# Reading a minibinder's interface with a Frankia pyrophosphorylase

The starting design is a 70-residue minibinder that lays two helices against a largely helical surface of its target, a pyrophosphorylase from Frankia.

Target sequence: MARVVSTDTARDAIGRMQQIINSGLSQEIQNLEREGQLLSDPNNWDGGLAVQFRADIWPQTKTALDNAVTQLGALQQKVSQINTDIMNAGGN

Starting design: MASSSSSSKKKKGDSDAIRFFRRLFKLAMKMIEELLELLRENDDDDGEIIEKLEESLAQLRRNYFKMKAA

This is the structural model for those sequences.
């Protein structure tokens, strides 16, 4: 045990991170990706602004959203490991 | 007004597309900002995750302003 982390501090951080994840952040990102793809289809939305969106705005936005999803996955793994360590130590 | 109709599917107008995109975009940015706040409060050394989320947030904000200015 090279580093001591307070169990109460770790539990509070896990709870708040879980609340953000469970409050629908991943779902909101998926909604944005779905709607952005639909708006990139000229059969759904067309015109000068729509061209700017699908040519410039949406590709950059999708890259940023994909990165955020990757980081959410990494965070979920860390939270799951911390929660497991707390349970093994007998904390509830 | 009775301008809206249940008859046929049509392309989205700019106003509807912008309003919908802005709303989802704003919610996603707010939630990422809240997550970053928690990560910075944590004693964990997650600098790379924080940096990449900050990059995503910055890009989302730039694109939000492009849509808002239109």
């Amino acid at each position: 045990m090279a580093r001591v982390v307070s169990t109460d501090t770790a539990r509070d951080a896990i709870g708040r991170m879980q609340q953000i994840i469970n409050s629908g952040l991943s779902q909101e990102i998926q909604n944005l990706e779905r709607e952005g793809q639909l708006l990139s289809d000229p059969n759904n939305w067309d015109g000068g602004l729509a061209v700017q969106f699908r040519a410039d705005i949406w590709p950059q936005t999708k890259t940023a959203l994909d990165n955020a999803v990757t980081q959410l996955g990494a965070l979920q793994q860390k939270v799951s490991q911390i929660n497991t360590d707390i349970m093994n130590a007998g904390g509830n | 007004m009775a301008s809206s109709s249940s008859s046929s599917k049509k392309k989205k107008g700019d106003s509807d597309a912008i309003r919908f995109f802005r709303r989802l975009f704003k919610l996603a940015m707010k939630m990422i900002e809240e997550l970053l706040e928690l990560l910075r409060e944590n004693d964990d050394d997650d600098g790379e995750i924080i940096e990449k989320l900050e990059e995503s947030l910055a890009q989302l904000r730039r694109n939000y302003f492009k849509m808002k200015a239109a």

The binder's first helix presents hydrophobic side chains to target residues including M17, L25 and L32. Its second runs back past target L75, A64 and I57, mixing nonpolar contacts with hydrogen bonds. All structures and binding changes here are computed by a model, not measured.

Each design is built from the best design so far and compared with it. Substitutions carry forward only when predicted binding improves.

## L24V, L39V and N63L

Binder L24 touches target N31, L32 and E35, binder L39 touches target M17 and L75, and binder N63 hydrogen-bonds to target I57 and T61. Is predicted binding lower or higher after L24V, L39V and N63L?

Lower. The valines keep only target L32 and L75, respectively, while L63 rests on target Q60 and T61 without hydrogen bonds. Shortening the leucines may loosen the packing, though no substitution is isolated.

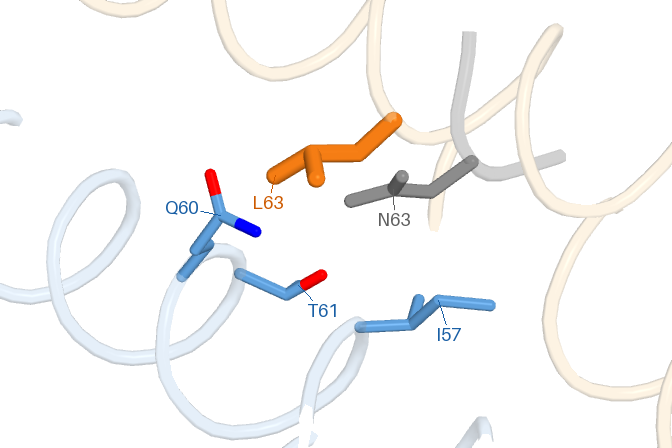
N63L, with the old side chain gray, the new one orange, and target I57, Q60 and T61 blue. Each close-up shows one of several predicted models, with close polar atoms joined by dashes; only those that persist from model to model count as bonds in the text.

## L35F

Binder L35 lies against target L75. Does L35F strengthen the binder's modelled hold on the target?

No, predicted binding gets much weaker, and no reliable bound arrangement emerges. Phenylalanine is still hydrophobic, so its larger, rigid ring is the likely problem.

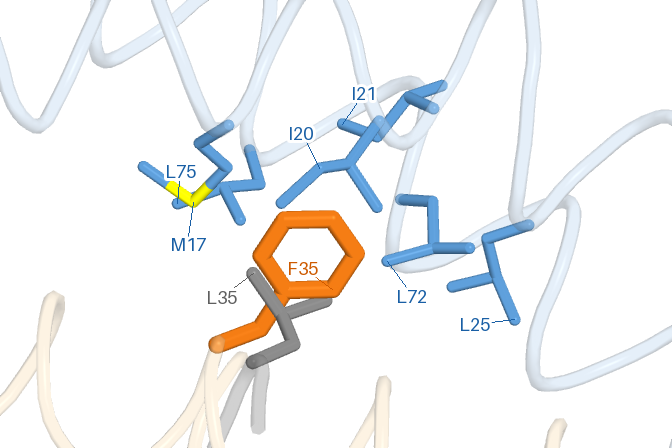
L35F among target M17, I20, I21, L25, L72 and L75.

## M31K, L35I and M67H

Binder M31 contacts target G24 and L25, binder L35 meets target L75, and binder M67 covers target F53 and I57. Are M31K, L35I and M67H favourable or unfavourable for binding?

Strongly unfavourable in the prediction, which cannot place the binder with confidence. Polar replacements for methionine may suit these nonpolar patches poorly, and isoleucine's branching could also interfere.

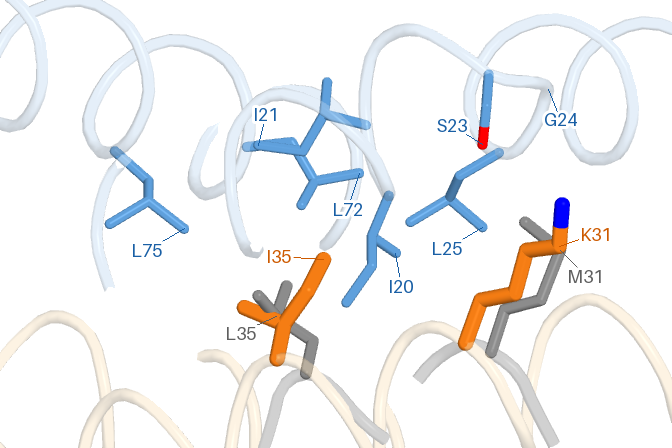
L35I and M31K near target I21, G24, L25 and L75.

## D43H

Binder D43 sits in a loop without lasting target contact. Does D43H do anything to binding at all?

Not really; it is predicted to be neutral. Histidine also stays free of the target, which probably explains the tolerance, although neighbouring binder N42 now touches target A13.

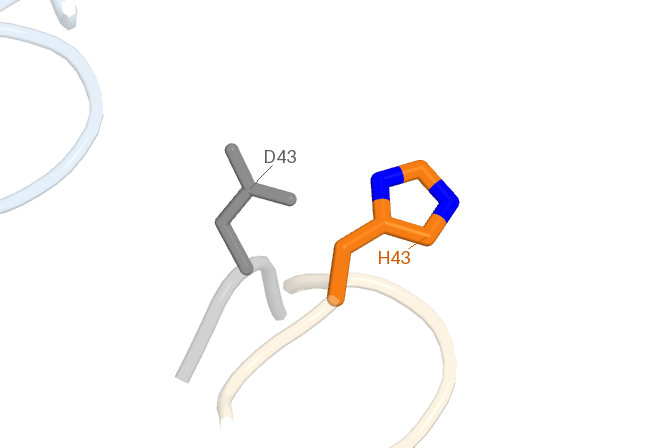
D43H, with the old binder laid onto the new pose and no target residue close enough to draw.

## F21A, D43M and I49V

Binder F21 rests on target L32 and F53, binder I49 rests on target A74 and L75, and binder D43 has no steady partner. Would you expect F21A, D43M and I49V to push affinity up or down?

Far down, by the model's estimate, and the binding position becomes uncertain. Removing hydrophobic bulk from both helices is a plausible cause, but the individual effects cannot be separated.

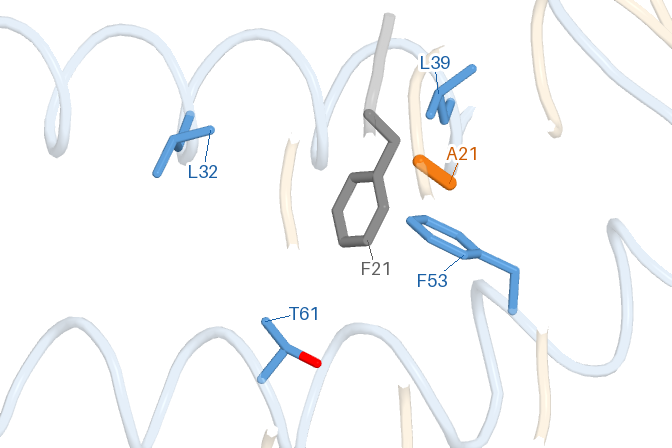
F21A beside target L32, L39, F53 and T61.

## A28G

Binder A28, in the first helix, only grazes target L25 and L32. Is predicted binding lower or higher after A28G?

Neither; essentially the same. Glycine makes no lasting contact, binder F21 and F25 lose target L32, and binder F20 gains target L39. The alanine methyl apparently contributes little.

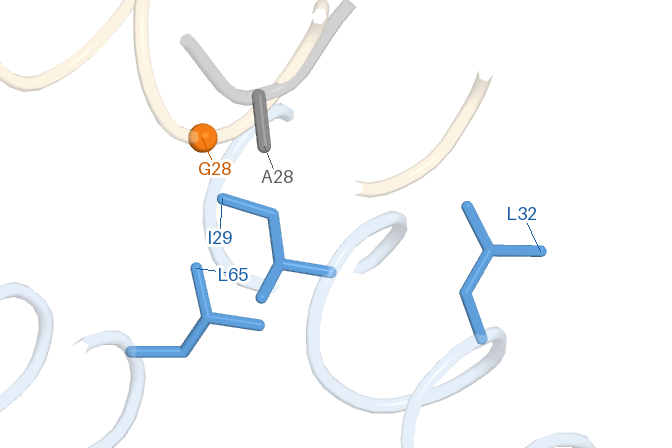
A28G near target I29, L32 and L65.

## K12I, L38A and L53F

Binder loop residue K12 touches target L39 and shares a backbone hydrogen bond with target N44. Binder L38 meets target R16, M17 and I20, and binder L53 meets target A68 and Q71. Do K12I, L38A and L53F strengthen the hold?

No, predicted binding stays roughly where it was. I12 keeps the backbone bond, A38 only brushes the target, and the new phenylalanine reaches target Q71, L72 and L75. Gains around the ring may offset losses elsewhere.

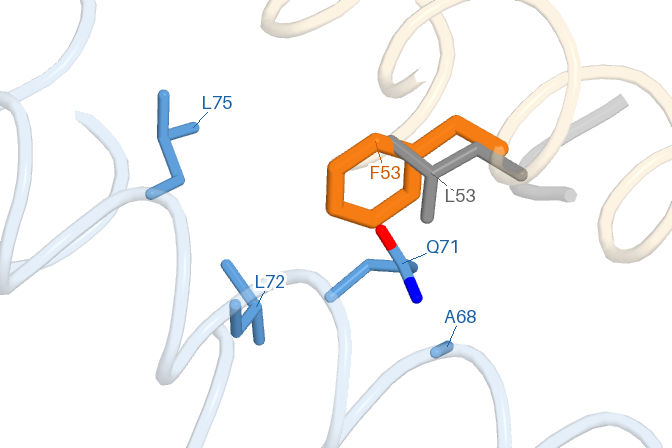
L53F with target A68, Q71, L72 and L75.

## L27K, S56Q and L60D

Binder L27 touches target E28, binder S56 hydrogen-bonds to target N67 and the A64 backbone, and binder L60 covers target A64 and L65. Are L27K, S56Q and L60D favourable or unfavourable?

Unfavourable for predicted binding. K27 gains a salt bridge with target E28, but Q56 loses the bond to target N67, and D60 scarcely reaches target A64. Enlarging the serine and putting charge against a nonpolar patch may both cost something.

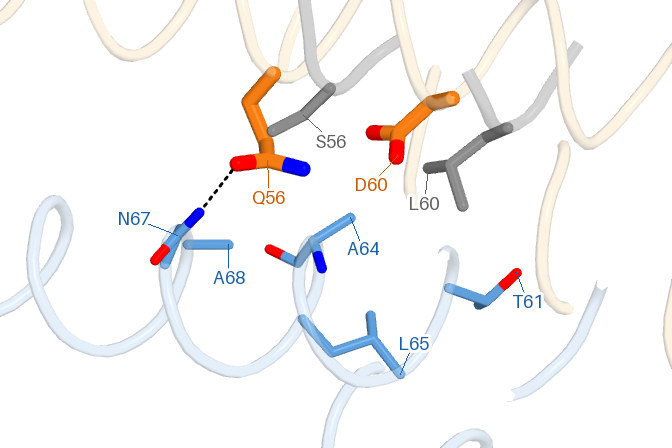
S56Q and L60D near target A64, L65, N67 and A68.

## F20L, E41V and L60E

Binder F20 leans on target E35, binder E41 has no steady contact, and binder L60 sits on target A64 and L65. In your view, do F20L, E41V and L60E push affinity up or down?

Sharply down in the prediction, with no dependable placement. A carboxylate at binder position 60 is again a suspect, although it again comes with other substitutions.

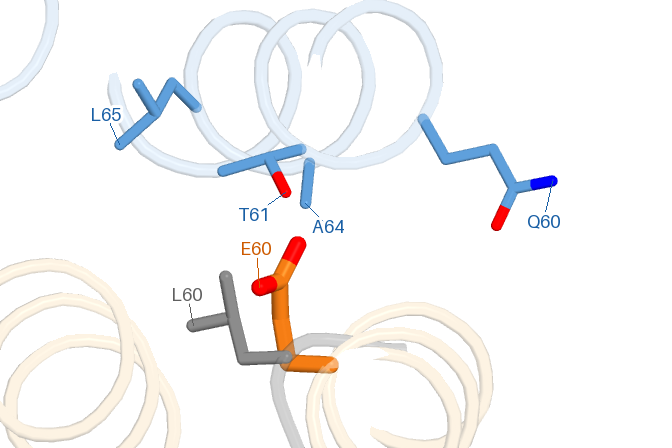
L60E beside target Q60, T61, A64 and L65.

## S56Q

Binder S56, in the second helix, hydrogen-bonds to target A64 and N67. Does S56Q alone do anything to binding?

Yes, it weakens predicted binding and leaves the pose uncertain. Glutamine may be too long where the helices approach closely, and could explain some of the earlier loss alongside L27K and L60D.

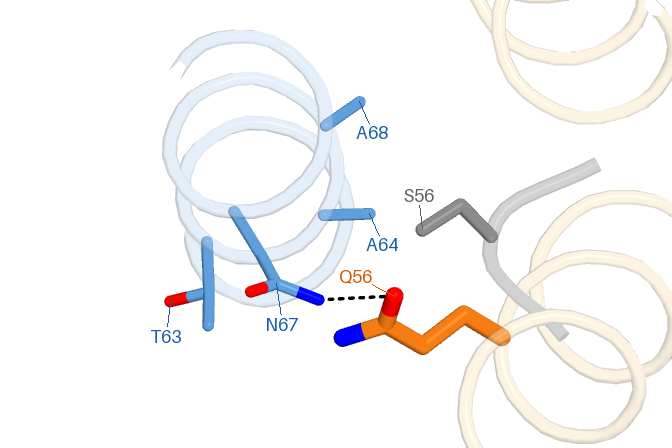
S56Q near target T63, A64, N67 and A68.

## A28R

Binder A28 sits just within reach of target L25 and L32. Is predicted binding lower or higher after A28R?

Neither; about the same. Arginine forms a salt bridge with target E28, while binder D14 and I18 lose target L49. The charge pair may only repay the cost of shedding water and restraining a flexible side chain.

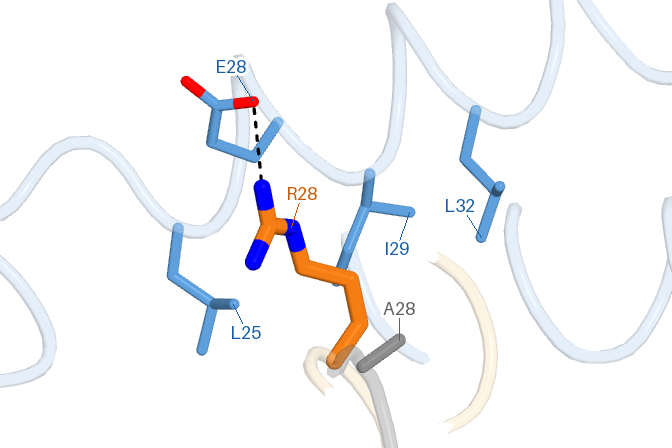
A28R with target L25, E28, I29 and L32.

## S56L

Binder S56 nestles against target A64 and bonds to its backbone and to target N67. Does S56L strengthen the binder's hold?

No, modelled binding gets weaker. Leucine touches target A64 and A68 but cannot make serine's hydrogen bonds, and binder K52, L53 and L60 lose contacts. Together with S56Q, this suggests a site suited to a small polar residue.

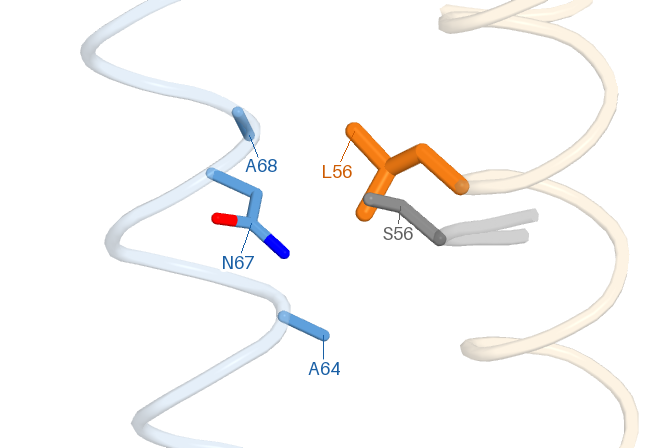
S56L against target A64, N67 and A68.

## N63Q

Binder N63, in the second helix, hydrogen-bonds to target T61 and the backbone of target I57. Is N63Q favourable or unfavourable for binding?

Favourable, the model predicts, and this becomes the best design so far. Glutamine gives up those bonds and rests on target Q60. Elsewhere, binder I18, F21 and L35 gain target W45, E35 and I21, respectively, while binder K11 and D14 lose contacts. The binder may settle differently, but the contacts do not clearly explain the gain.

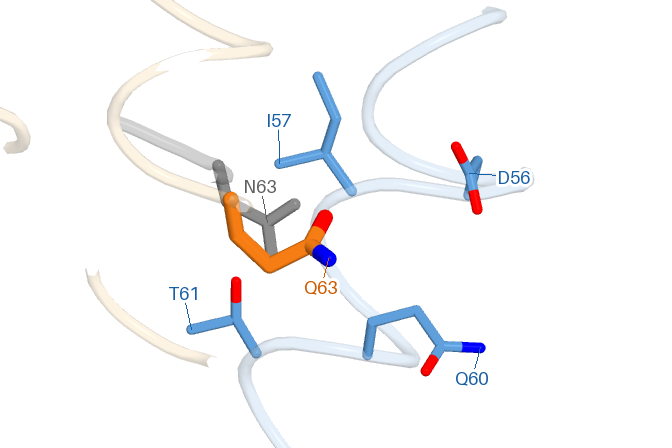
N63Q near target D56, I57, Q60 and T61.

## F21T, A28I and D46T

With Q63 in place, binder F21 touches target L32, E35, G36, L39, F53 and W58. Binder A28 grazes target L25 and L32, and binder D46 forms a salt bridge with target K78. Do you think F21T, A28I and D46T push affinity up or down?

Up, according to the prediction, so all three join N63Q in the best design so far. T21 keeps only target L39, and T46 touches target K78 without the salt bridge. I28 now reaches target L25, E28, I29 and L32. Filling that largely hydrophobic space could outweigh losing the ring, but no design isolates this effect.

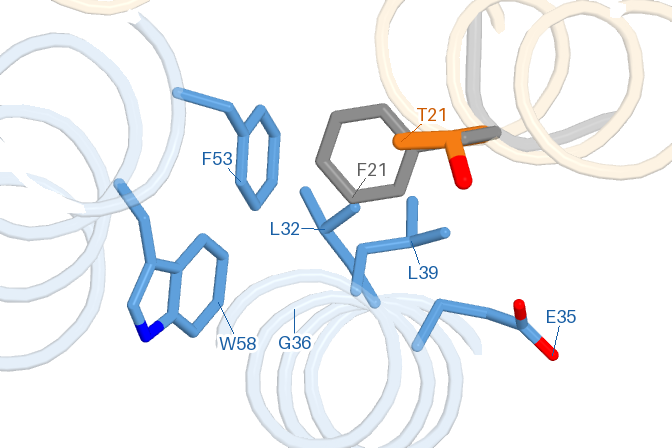
F21T among target L32, E35, G36, L39, F53 and W58.

## L53Y

Binder L53 lies against target A68 and Q71. Does L53Y do anything to binding at all?

Yes, it greatly weakens predicted binding, and no convincing complex emerges. Phenylalanine is tolerated here in an earlier combination, so tyrosine's hydroxyl may be hard to accommodate, though those designs also differ elsewhere.

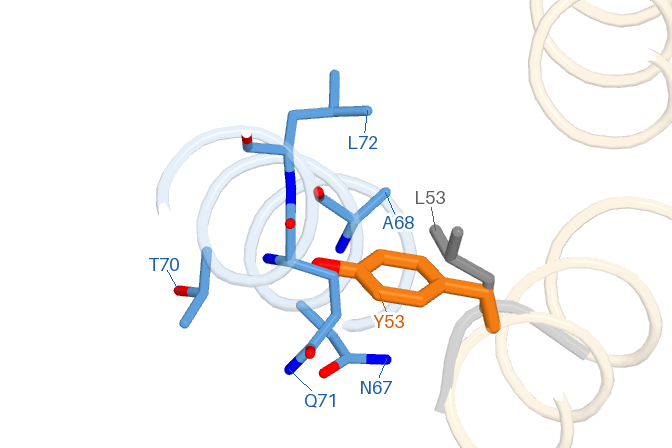
L53Y laid onto the earlier design's pose, near target A68, Q71 and L72.

## I18V

Binder I18, early in the first helix, touches target W45. Is predicted binding lower or higher after I18V?

Neither; essentially unchanged. Valine still meets target W45, suggesting that isoleucine's extra carbon is dispensable.

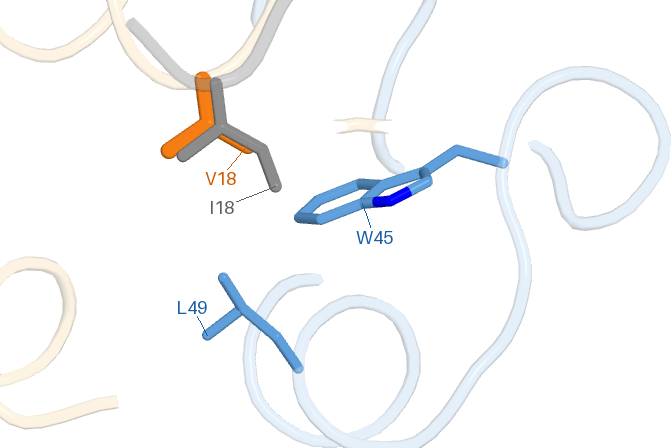
I18V beside target W45 and L49.

## A17L, L24V and I28R

Binder A17 brushes target L39, binder L24 contacts target N31 and L32, and binder I28 sits among target L25, E28, I29 and L32. Do A17L, L24V and I28R strengthen the hold?

No, computed binding gets far weaker, without a trustworthy pose. Both L24V and I28R may disrupt packing around target L32, and A17L could add crowding. Arginine's earlier neutrality is no contradiction: there it replaces only alanine, with binder F21 still present.

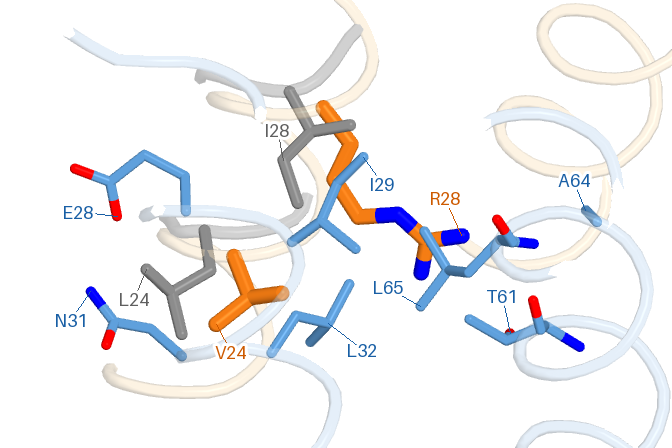
L24V and I28R laid onto the earlier design's pose, near target E28, I29, N31 and L32.

## E41M

Binder E41, late in the first helix, has no lasting target contact. Would you say E41M pushes affinity up or down?

Neither direction, it seems from the prediction. Methionine also finds no partner, so its hydrophobic surface probably goes unused.

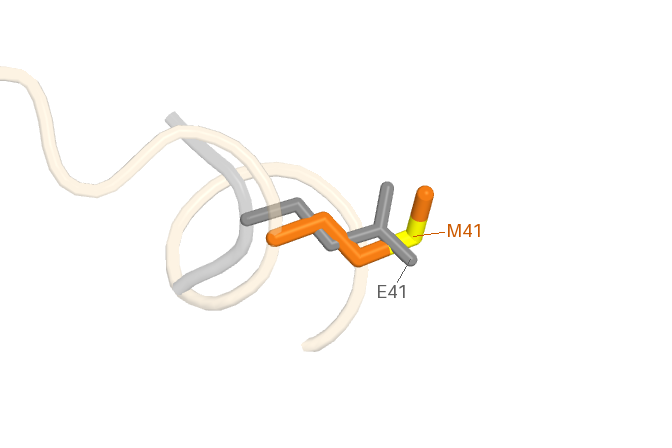
E41M, with no target residue near enough to be drawn.

## Q59T

Binder Q59 touches target Q60 and A64, hydrogen-bonding to the former. Does Q59T do anything to binding?

Not really; the predicted effect is neutral. Threonine keeps both contacts without the hydrogen bond, while binder I28 gains target L65 and binder L60 gains target T61. The bond may be minor, or the new packing may compensate.

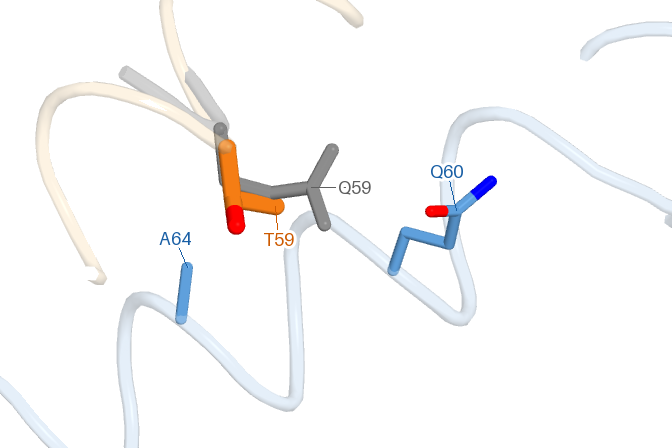
Q59T beside target Q60 and A64.

## What this target wants from a binder

The best design overall carries F21T, A28I, D46T and N63Q. It has a confidently modelled interface and is predicted to bind far better than the start.

Final design: MASSSSSSKKKKGDSDAIRFTRRLFKLIMKMIEELLELLRENDDDTGEIIEKLEESLAQLRRQYFKMKAA

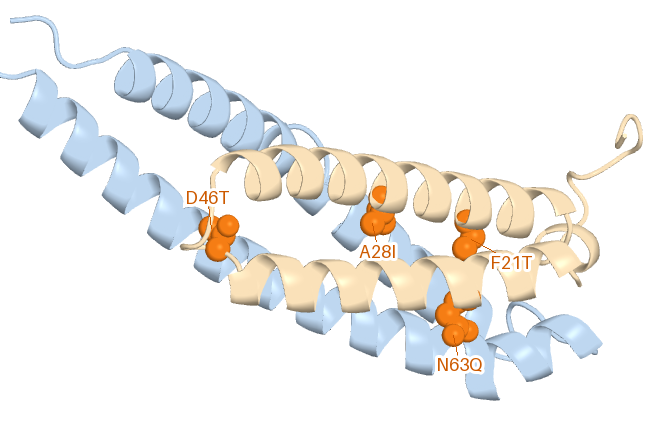
The final complex, with the target pale blue, the binder pale orange, and side chains that differ from the start as orange spheres.

The predictions favour a well-fitted hydrophobic face. On the first helix, binder L24, F25, I28, M31 and I32 cover the region around target L25 and L32, while binder L35 and L39 meet target M17 and L75. On the second, binder I49, L53, L60 and M67 follow the target from L75 to F53. Among polar residues, the predictions prefer a small serine at binder position 56, against target A64, and glutamine at 63, near target Q60. Binder T21, I28 and T46 are supported only as a set.

Binder positions 18, 41, 43 and 59 tolerate the single substitutions tried, and neither design adding a salt bridge to target E28 improves predicted binding. The predictions disfavour phenylalanine at binder position 35, tyrosine at 53 and larger residues at 56. Less certainly, because the substitutions come in groups, they also argue against shortening binder L24 or placing charged or polar side chains at 31, 60 and 67.